A surface that mixes greasy side chains with charged groups and exposed backbone poses a chemical problem: a binder must cover the nonpolar parts while making up for the water it strips from the polar ones. Here that surface is formed by strands and loops of a bacterial EndoU nuclease domain-containing protein from Alphaproteobacteria, and the binder is a nanobody. All structures and binding effects are computed predictions, with nothing measured experimentally.

Target sequence: MAKEKPKDSIIAVRIAGGVRFAATAQNHIMLGDSTNGPGAHTGLHSFNVAAGQYPTRTVNITEHDSRVNDIYTASVSLRGGKAPKVSSFFPSDMDWNAIKAAITEAWEDCQIYAPQSEIYRQMMAKYNLGMCGMATIAGQRIWIGSMKSGKGPNGIETAFPAVNNKFN

Starting nanobody: EVQLQASGGGLVQAGGSLRLSCAASRSLSDLLKMGWYRQAPGKQRELVASIFSDGSTSYPDSVKGRFAISRDNAENTVYLQMNSLKPEDTAVYYCNTLTNTGRNFWGQGTQVTVSS

Backbone model:
Amino acid sequence: MAKEKPKDSIIAVRIAGGVRFAATAQNHIMLGDSTNGPGAHTGLHSFNVAAGQYPTRTVNITEHDSRVNDIYTASVSLRGGKAPKVSSFFPSDMDWNAIKAAITEAWEDCQIYAPQSEIYRQMMAKYNLGMCGMATIAGQRIWIGSMKSGKGPNGIETAFPAVNNKFN
Amino acid sequence: EVQLQASGGGLVQAGGSLRLSCAASRSLSDLLKMGWYRQAPGKQRELVASIFSDGSTSYPDSVKGRFAISRDNAENTVYLQMNSLKPEDTAVYYCNTLTNTGRNFWGQGTQVTVSS
């Protein structure tokens, strides 16, 4: 999945602490937060094909990425829940290890290029992100964003792909 | 619950073609996505084609241009046309669906064997 980084020795020093994932990140990203009780929905950026049955949801696709159609946004709601949440989704054949690797690649890409690139800073400012970087998914360079920078004591709690180079 | 029945596998010479079918027990309008996956012995299962309810399709580079996924809503069936087959396409092919309620279901596999 993820490929080697340019200028590894310099970036390795800057990320000697590395990217960290919050203990809840896997469940939050892969399954959504089903522990919030009936009618609530948070997280959920994967419908991985190896996952079991989810709680009943209503899912409506709103936009496909034009380069990787299995990256998309969808409106998702739980039965009896609050207003639907629009989430973006990683391809369904990516398991947690693959998604974690893609998020890690994007985080490292962000560390390399955000200090020197107006585009990265503009993306983060436009979408109110703490981290935004690119990873290779299905042979395409895809923006991955997170509300958290990944440098805090809890690490990354969530991360999600852009669709058509936009975050929702 | 969705039952999926895959068929159409077989033995074919390299360069040949096969068409796989996956019949669903529900209307395709209730299914968000239908997909074909393959697994060769000792390898991880990999996506080879998907089609969404809105007609959008996706292929990995390894099959792009050679495989085509399509659907027939009247027959509740999705097809995989496989052209220019290579020995490395040899695998068990599985169809899968993601329903519009966010649930995955798998069909039984159908064997495709490509001889050189």

Residues are numbered sequentially along each chain, without an antibody scheme. Each variant makes one replacement in the working design, the best nanobody so far.

Q: Binder Thr101, in CDR3, only grazes target Pro55, Arg57 and Val59. What does Thr101Val do?

A: Predicted affinity is essentially unchanged, so Thr101 stays. Valine rests against target Arg57, and their backbones form a hydrogen bond, but these contacts bring no evident net benefit.

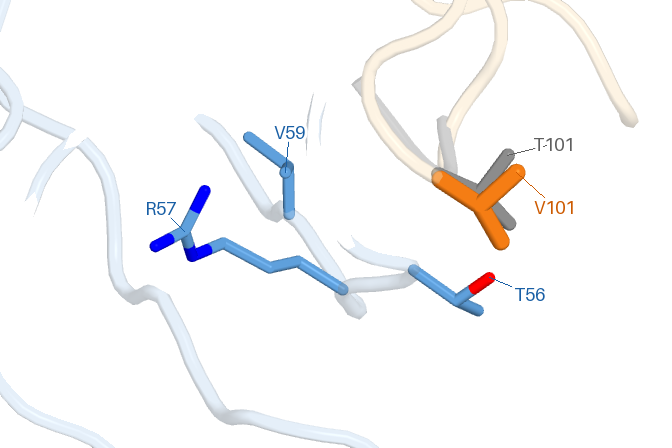
Thr101Val with target Thr56, Arg57 and Val59; close-ups show the old side chain in gray, the new in orange and target residues in blue. The close-ups each come from a single predicted structure, whose polar contacts are dashed; some don't hold up in repeat predictions, and the text doesn't count them.

Q: Binder Asn104, in CDR3, brushes target Phe47, Asn48, Val49 and Gln53. How does Asn104Tyr fare?

A: It is predicted to stabilize the complex greatly and enters the working design. Tyrosine lies against target Val49 and Gly52, hydrogen-bonds to the Phe47 backbone and pairs its own backbone with that of Gly52. Nearby, binder Thr101 and Gly102 gain hydrogen bonds to target Thr56 and Tyr54, although binder Tyr37 loses one to target Ser92. The ring probably fills underused space and helps seat CDR3.

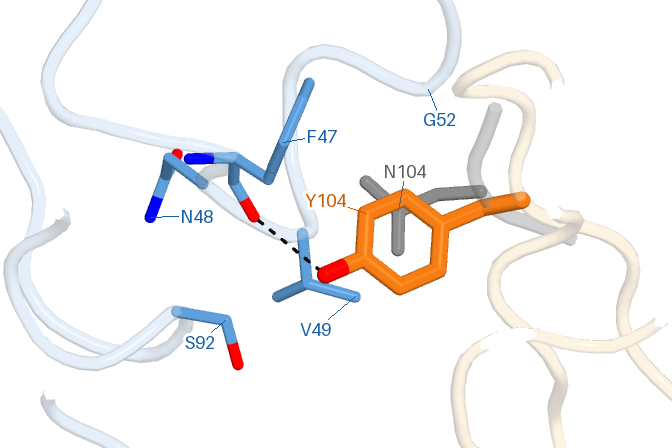
Asn104Tyr with target Phe47, Asn48, Val49, Gly52 and Ser92.

Q: Binder Leu98, in CDR3, rests on target Phe47. What follows from Leu98Ile?

A: The calculation strongly disfavors it, and leucine is retained. No reliable binding arrangement emerges, so contacts cannot explain the result. Isoleucine is the same size but branches closer to the backbone, which may fit poorly here.

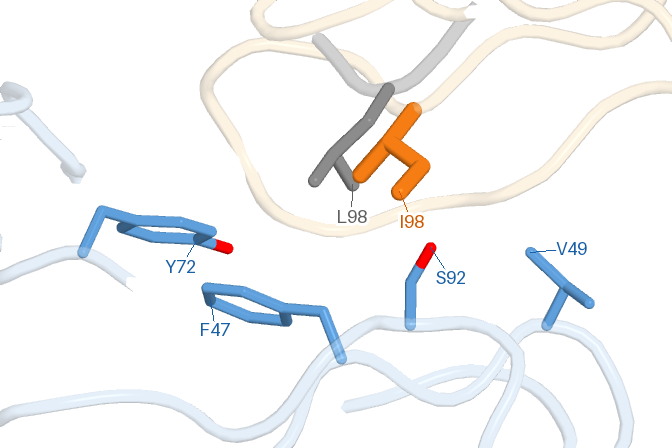
Leu98Ile with target Phe47, Val49, Tyr72 and Ser92.

Q: Binder Gly102, in CDR3, shares a backbone hydrogen bond with target Tyr54. What happens with Gly102Asp?

A: Predicted affinity decreases sharply, so glycine stays. The nanobody cannot be placed with confidence. The loop may need glycine's conformational freedom, or it may have no room for a charged side chain.

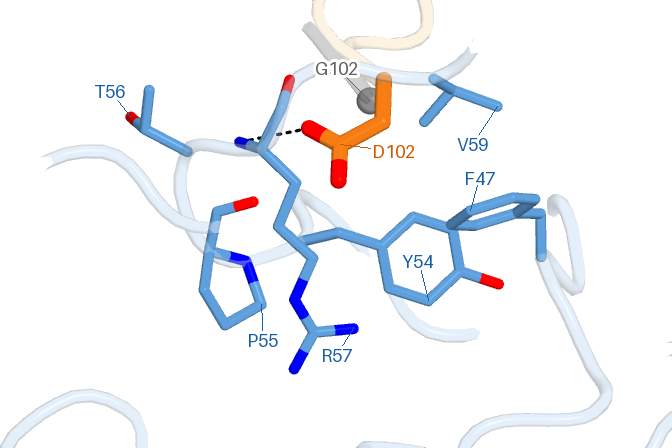
Gly102Asp with target Phe47, Tyr54, Pro55, Thr56, Arg57 and Val59.

Q: Binder Phe52, in CDR2, sits against target Ile61, His64, Asp70 and Tyr72. What is the effect of Phe52Thr?

A: It is predicted to destabilize the complex severely and is set aside. The modelled binding geometry is too uncertain to interpret, but a small, polar threonine probably cannot cover the surface that the ring spans.

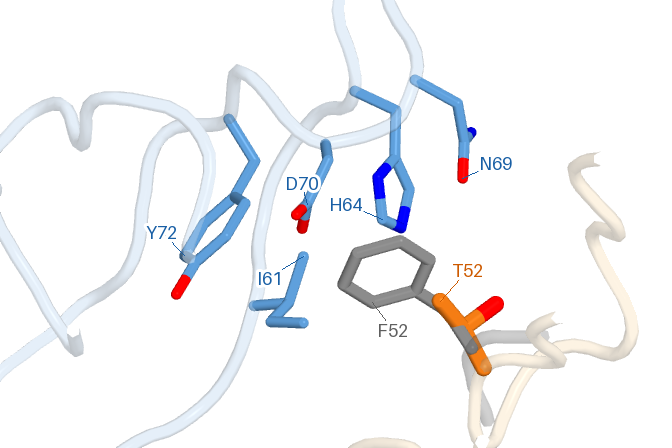
Phe52Thr with target Ile61, His64, Asn69, Asp70 and Tyr72.

Q: Binder Leu32, in CDR1, contacts the target strand residues Val59 and Ile61. How does Leu32Lys compare?

A: It is heavily disfavored by the calculation, and Leu32 remains. There is no dependable model of this complex. A likely difficulty is the cost of bringing a charged amine against two hydrocarbon side chains.

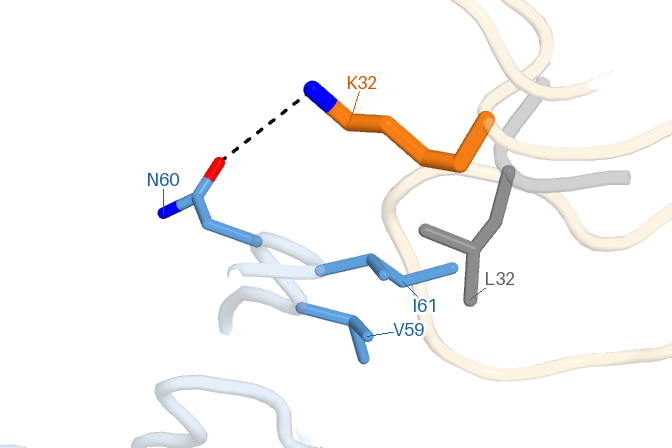
Leu32Lys with target Val59, Asn60 and Ile61.

Q: At the same contact with target Val59 and Ile61, what does binder Leu32Val do?

A: Predicted affinity decreases, so the working design keeps leucine. Valine still touches both target residues, but being shorter, it probably fits against them less snugly. Nonpolar character alone seems insufficient.

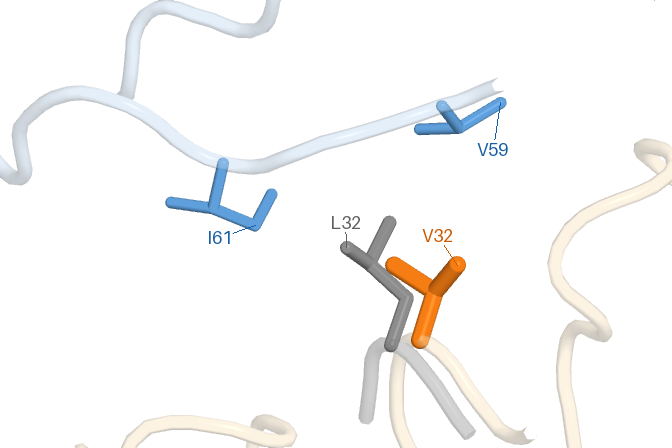
Leu32Val with target Val59 and Ile61.

Q: The ring of binder Phe52 meets target Ile61, His64, Asp70 and Tyr72. What if Phe52Tyr adds a hydroxyl?

A: A large decrease in affinity is predicted, and phenylalanine stays. Tyrosine hydrogen-bonds to target Asp70 and touches Ile61, His64 and Asn69, but no longer Tyr72. Binder Asp54 loses its hydrogen bond to target His64, and binder Ser56 its packing against His64 and Asn69. Accommodating the hydroxyl apparently disturbs CDR2 more than the new bond repays.

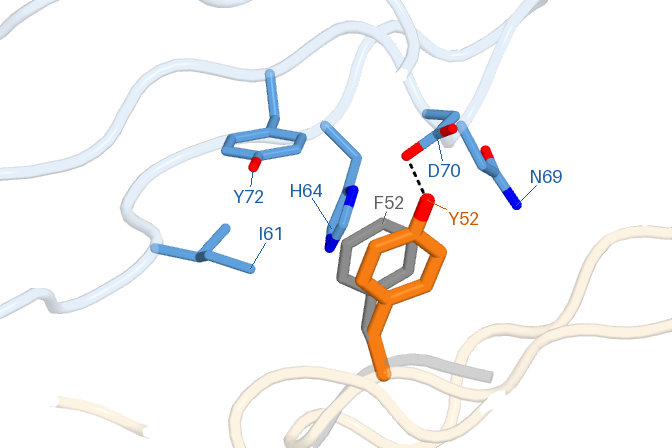
Phe52Tyr with target Ile61, His64, Asn69, Asp70 and Tyr72.

Q: Binder Leu98 presents an aliphatic side chain to target Phe47. How does Leu98Phe fare?

A: Predicted affinity increases, and Phe98 joins the working design. It still meets target Phe47, plausibly with a broader contact between rings. Elsewhere, binder Ser56 gains a hydrogen bond to target Asn69, and binder Thr101 switches its backbone bond from target Thr56 to Arg57. Binder Asp54 and Ser56 lose their hold on target His64.

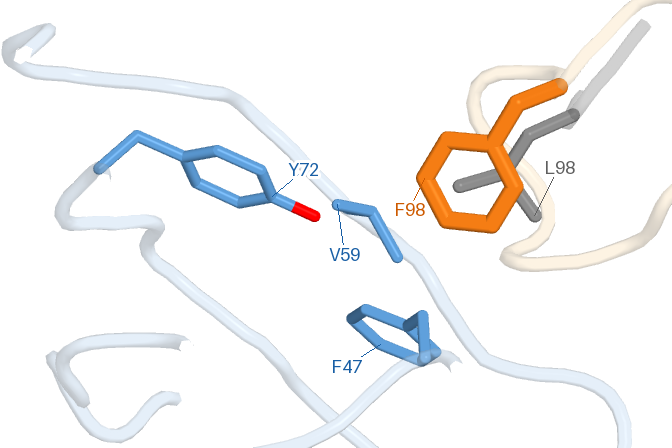
Leu98Phe with target Phe47, Val59 and Tyr72.

Q: Binder Thr57, in CDR2, hydrogen-bonds through its backbone to target Asn69. What comes of Thr57Lys?

A: The calculation shows no clear preference, so threonine is kept. Lysine makes the same bond, which suggests that the backbone matters more here than the side chain.

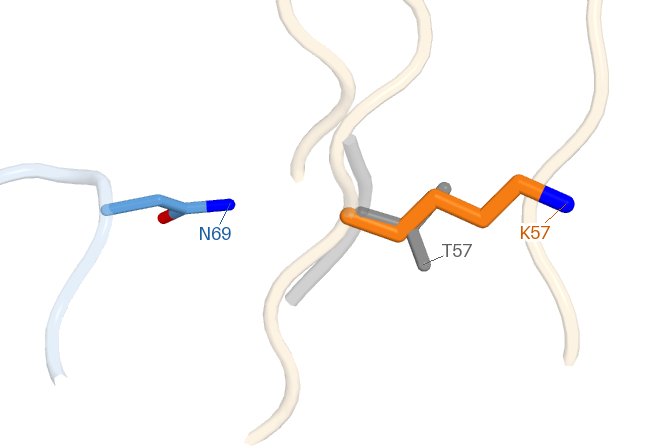
Thr57Lys with target Asn69.

Q: Binder Phe98 now lies against target Phe47. What does Phe98Tyr do?

A: It is predicted to destabilize the complex greatly, and Phe98 remains. No trustworthy arrangement is available to inspect. Since only a hydroxyl is added, that group may lack either space or a hydrogen-bonding partner.

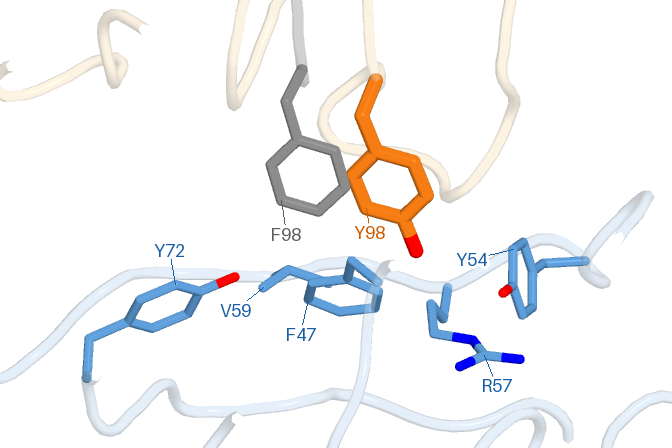
Phe98Tyr with target Phe47, Tyr54, Arg57, Val59 and Tyr72.

Q: Binder Phe52 currently touches target Ile61, His64, Asn69, Asp70 and Tyr72. How does Phe52Leu compare?

A: It is disfavored by the calculation and is not carried forward. Leucine reaches only target His64 and Asn69. It preserves the nonpolar chemistry but seems to lack the ring's breadth.

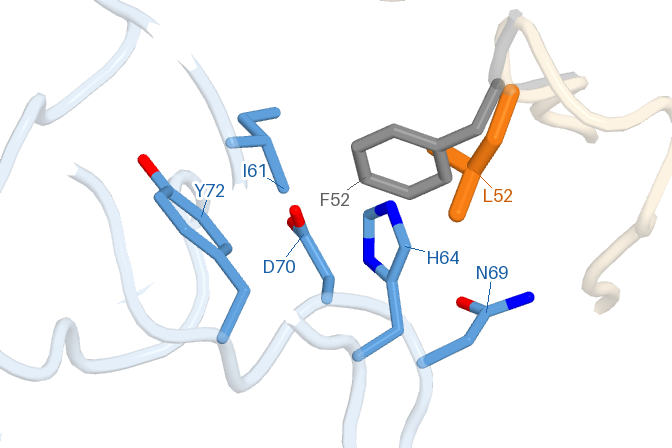
Phe52Leu with target Ile61, His64, Asn69, Asp70 and Tyr72.

Q: Binder Asn96, at the base of CDR3, scarcely reaches target Val49. What happens with Asn96Trp?

A: Predicted affinity decreases steeply, so asparagine stays. Tryptophan presses against target Val49, binder Leu47 gains contact with target Val49 and Asp93, and binder Asp54 again bonds to target His64. Binder Ser56 loses its bond to target Asn69. These changes do not explain so large a decline; the bulky ring might strain the nanobody itself.

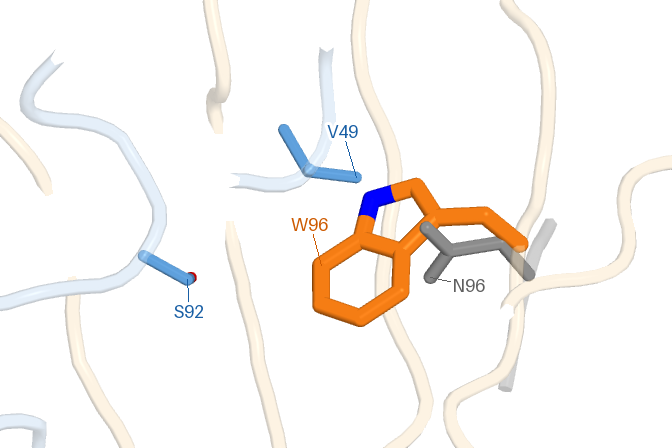
Asn96Trp with target Val49 and Ser92.

Q: Binder Asp54, in CDR2, now makes only glancing contact with target His64. What is the effect of Asp54Glu?

A: It is favored by the calculation and becomes part of the working design. Glutamate both hydrogen-bonds to target His64 and lies against it. The extra methylene probably lets the same acidic group reach the histidine more comfortably.

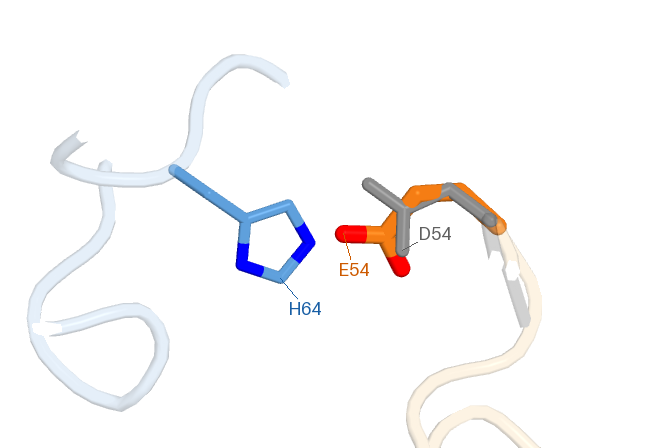
Asp54Glu with target His64.

Q: Binder Tyr104 covers target Phe47 and Val49 and hydrogen-bonds to the Phe47 backbone. What follows from Tyr104Leu?

A: The replacement is predicted to destabilize the complex severely, and tyrosine is retained. How this variant would sit on the target is unresolved. Leucine lacks both the ring and the hydroxyl, so either loss, or both, could be responsible.

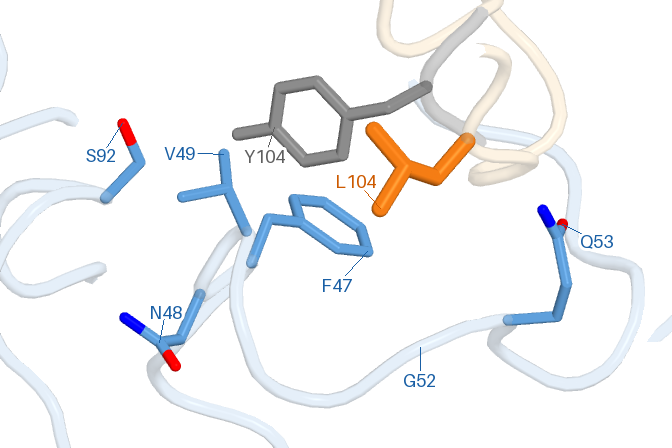
Tyr104Leu with target Phe47, Asn48, Val49, Gly52, Gln53 and Ser92.

Q: Binder Ser56, in CDR2, touches and hydrogen-bonds to target Asn69. How does Ser56Asn fare?

A: Predicted affinity decreases, so serine stays. Asparagine keeps those interactions and also reaches target His64, but binder Phe52 loses contact with target Asn69. The larger side chain may interfere with the neighboring ring's fit.

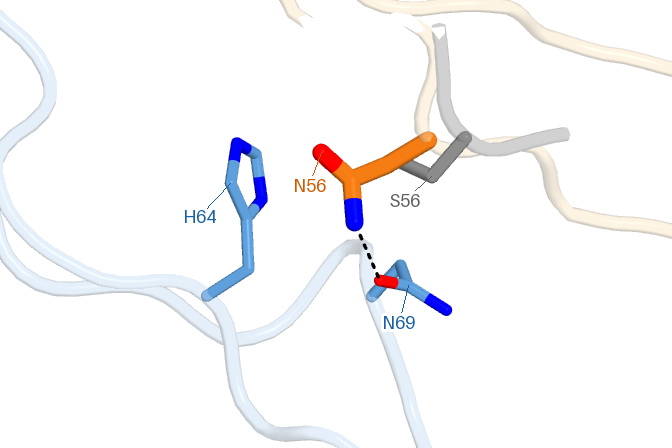
Ser56Asn with target His64 and Asn69.

The best design overall carries Asp54Glu, Leu98Phe and Asn104Tyr, and the calculation strongly favors it over the starting nanobody. Its interface is modelled with confidence.

Final nanobody: EVQLQASGGGLVQAGGSLRLSCAASRSLSDLLKMGWYRQAPGKQRELVASIFSEGSTSYPDSVKGRFAISRDNAENTVYLQMNSLKPEDTAVYYCNTFTNTGRYFWGQGTQVTVSS

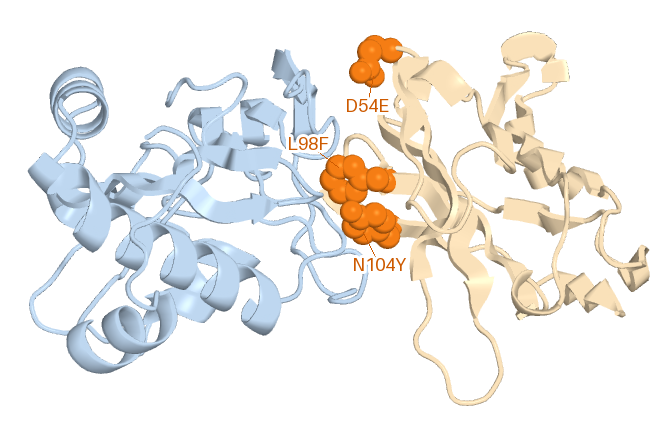
The final complex, with the target in pale blue, the binder in pale orange and the side chains that differ from the start as orange spheres.

For this target, the predictions favor closely fitted rings supported by polar groups of suitable length. Binder position 52 prefers phenylalanine across target Ile61, His64, Asn69, Asp70 and Tyr72. Position 98 prefers phenylalanine against target Phe47, and position 104 a tyrosine that covers target Phe47 and Val49 while bonding to the backbone. Leucine at position 32 suits target Val59 and Ile61, glutamate at 54 reaches target His64, and a small serine at 56 pairs with target Asn69.

The final model also includes a salt bridge from binder Lys33 to target Asp70, a backbone bond from binder Asn100 to target Val59, and framework Tyr37 and Trp106 against target Val49, although no variant tests these positions.

The predictions argue against adding a hydroxyl to the binder's rings at 52 or 98, shrinking 32, 52 or 104, and placing lysine at 32, isoleucine at 98, aspartate at 102 or tryptophan at 96. An extra contact is not enough to raise predicted affinity: it appears to help only when the new side chain also fits its surroundings.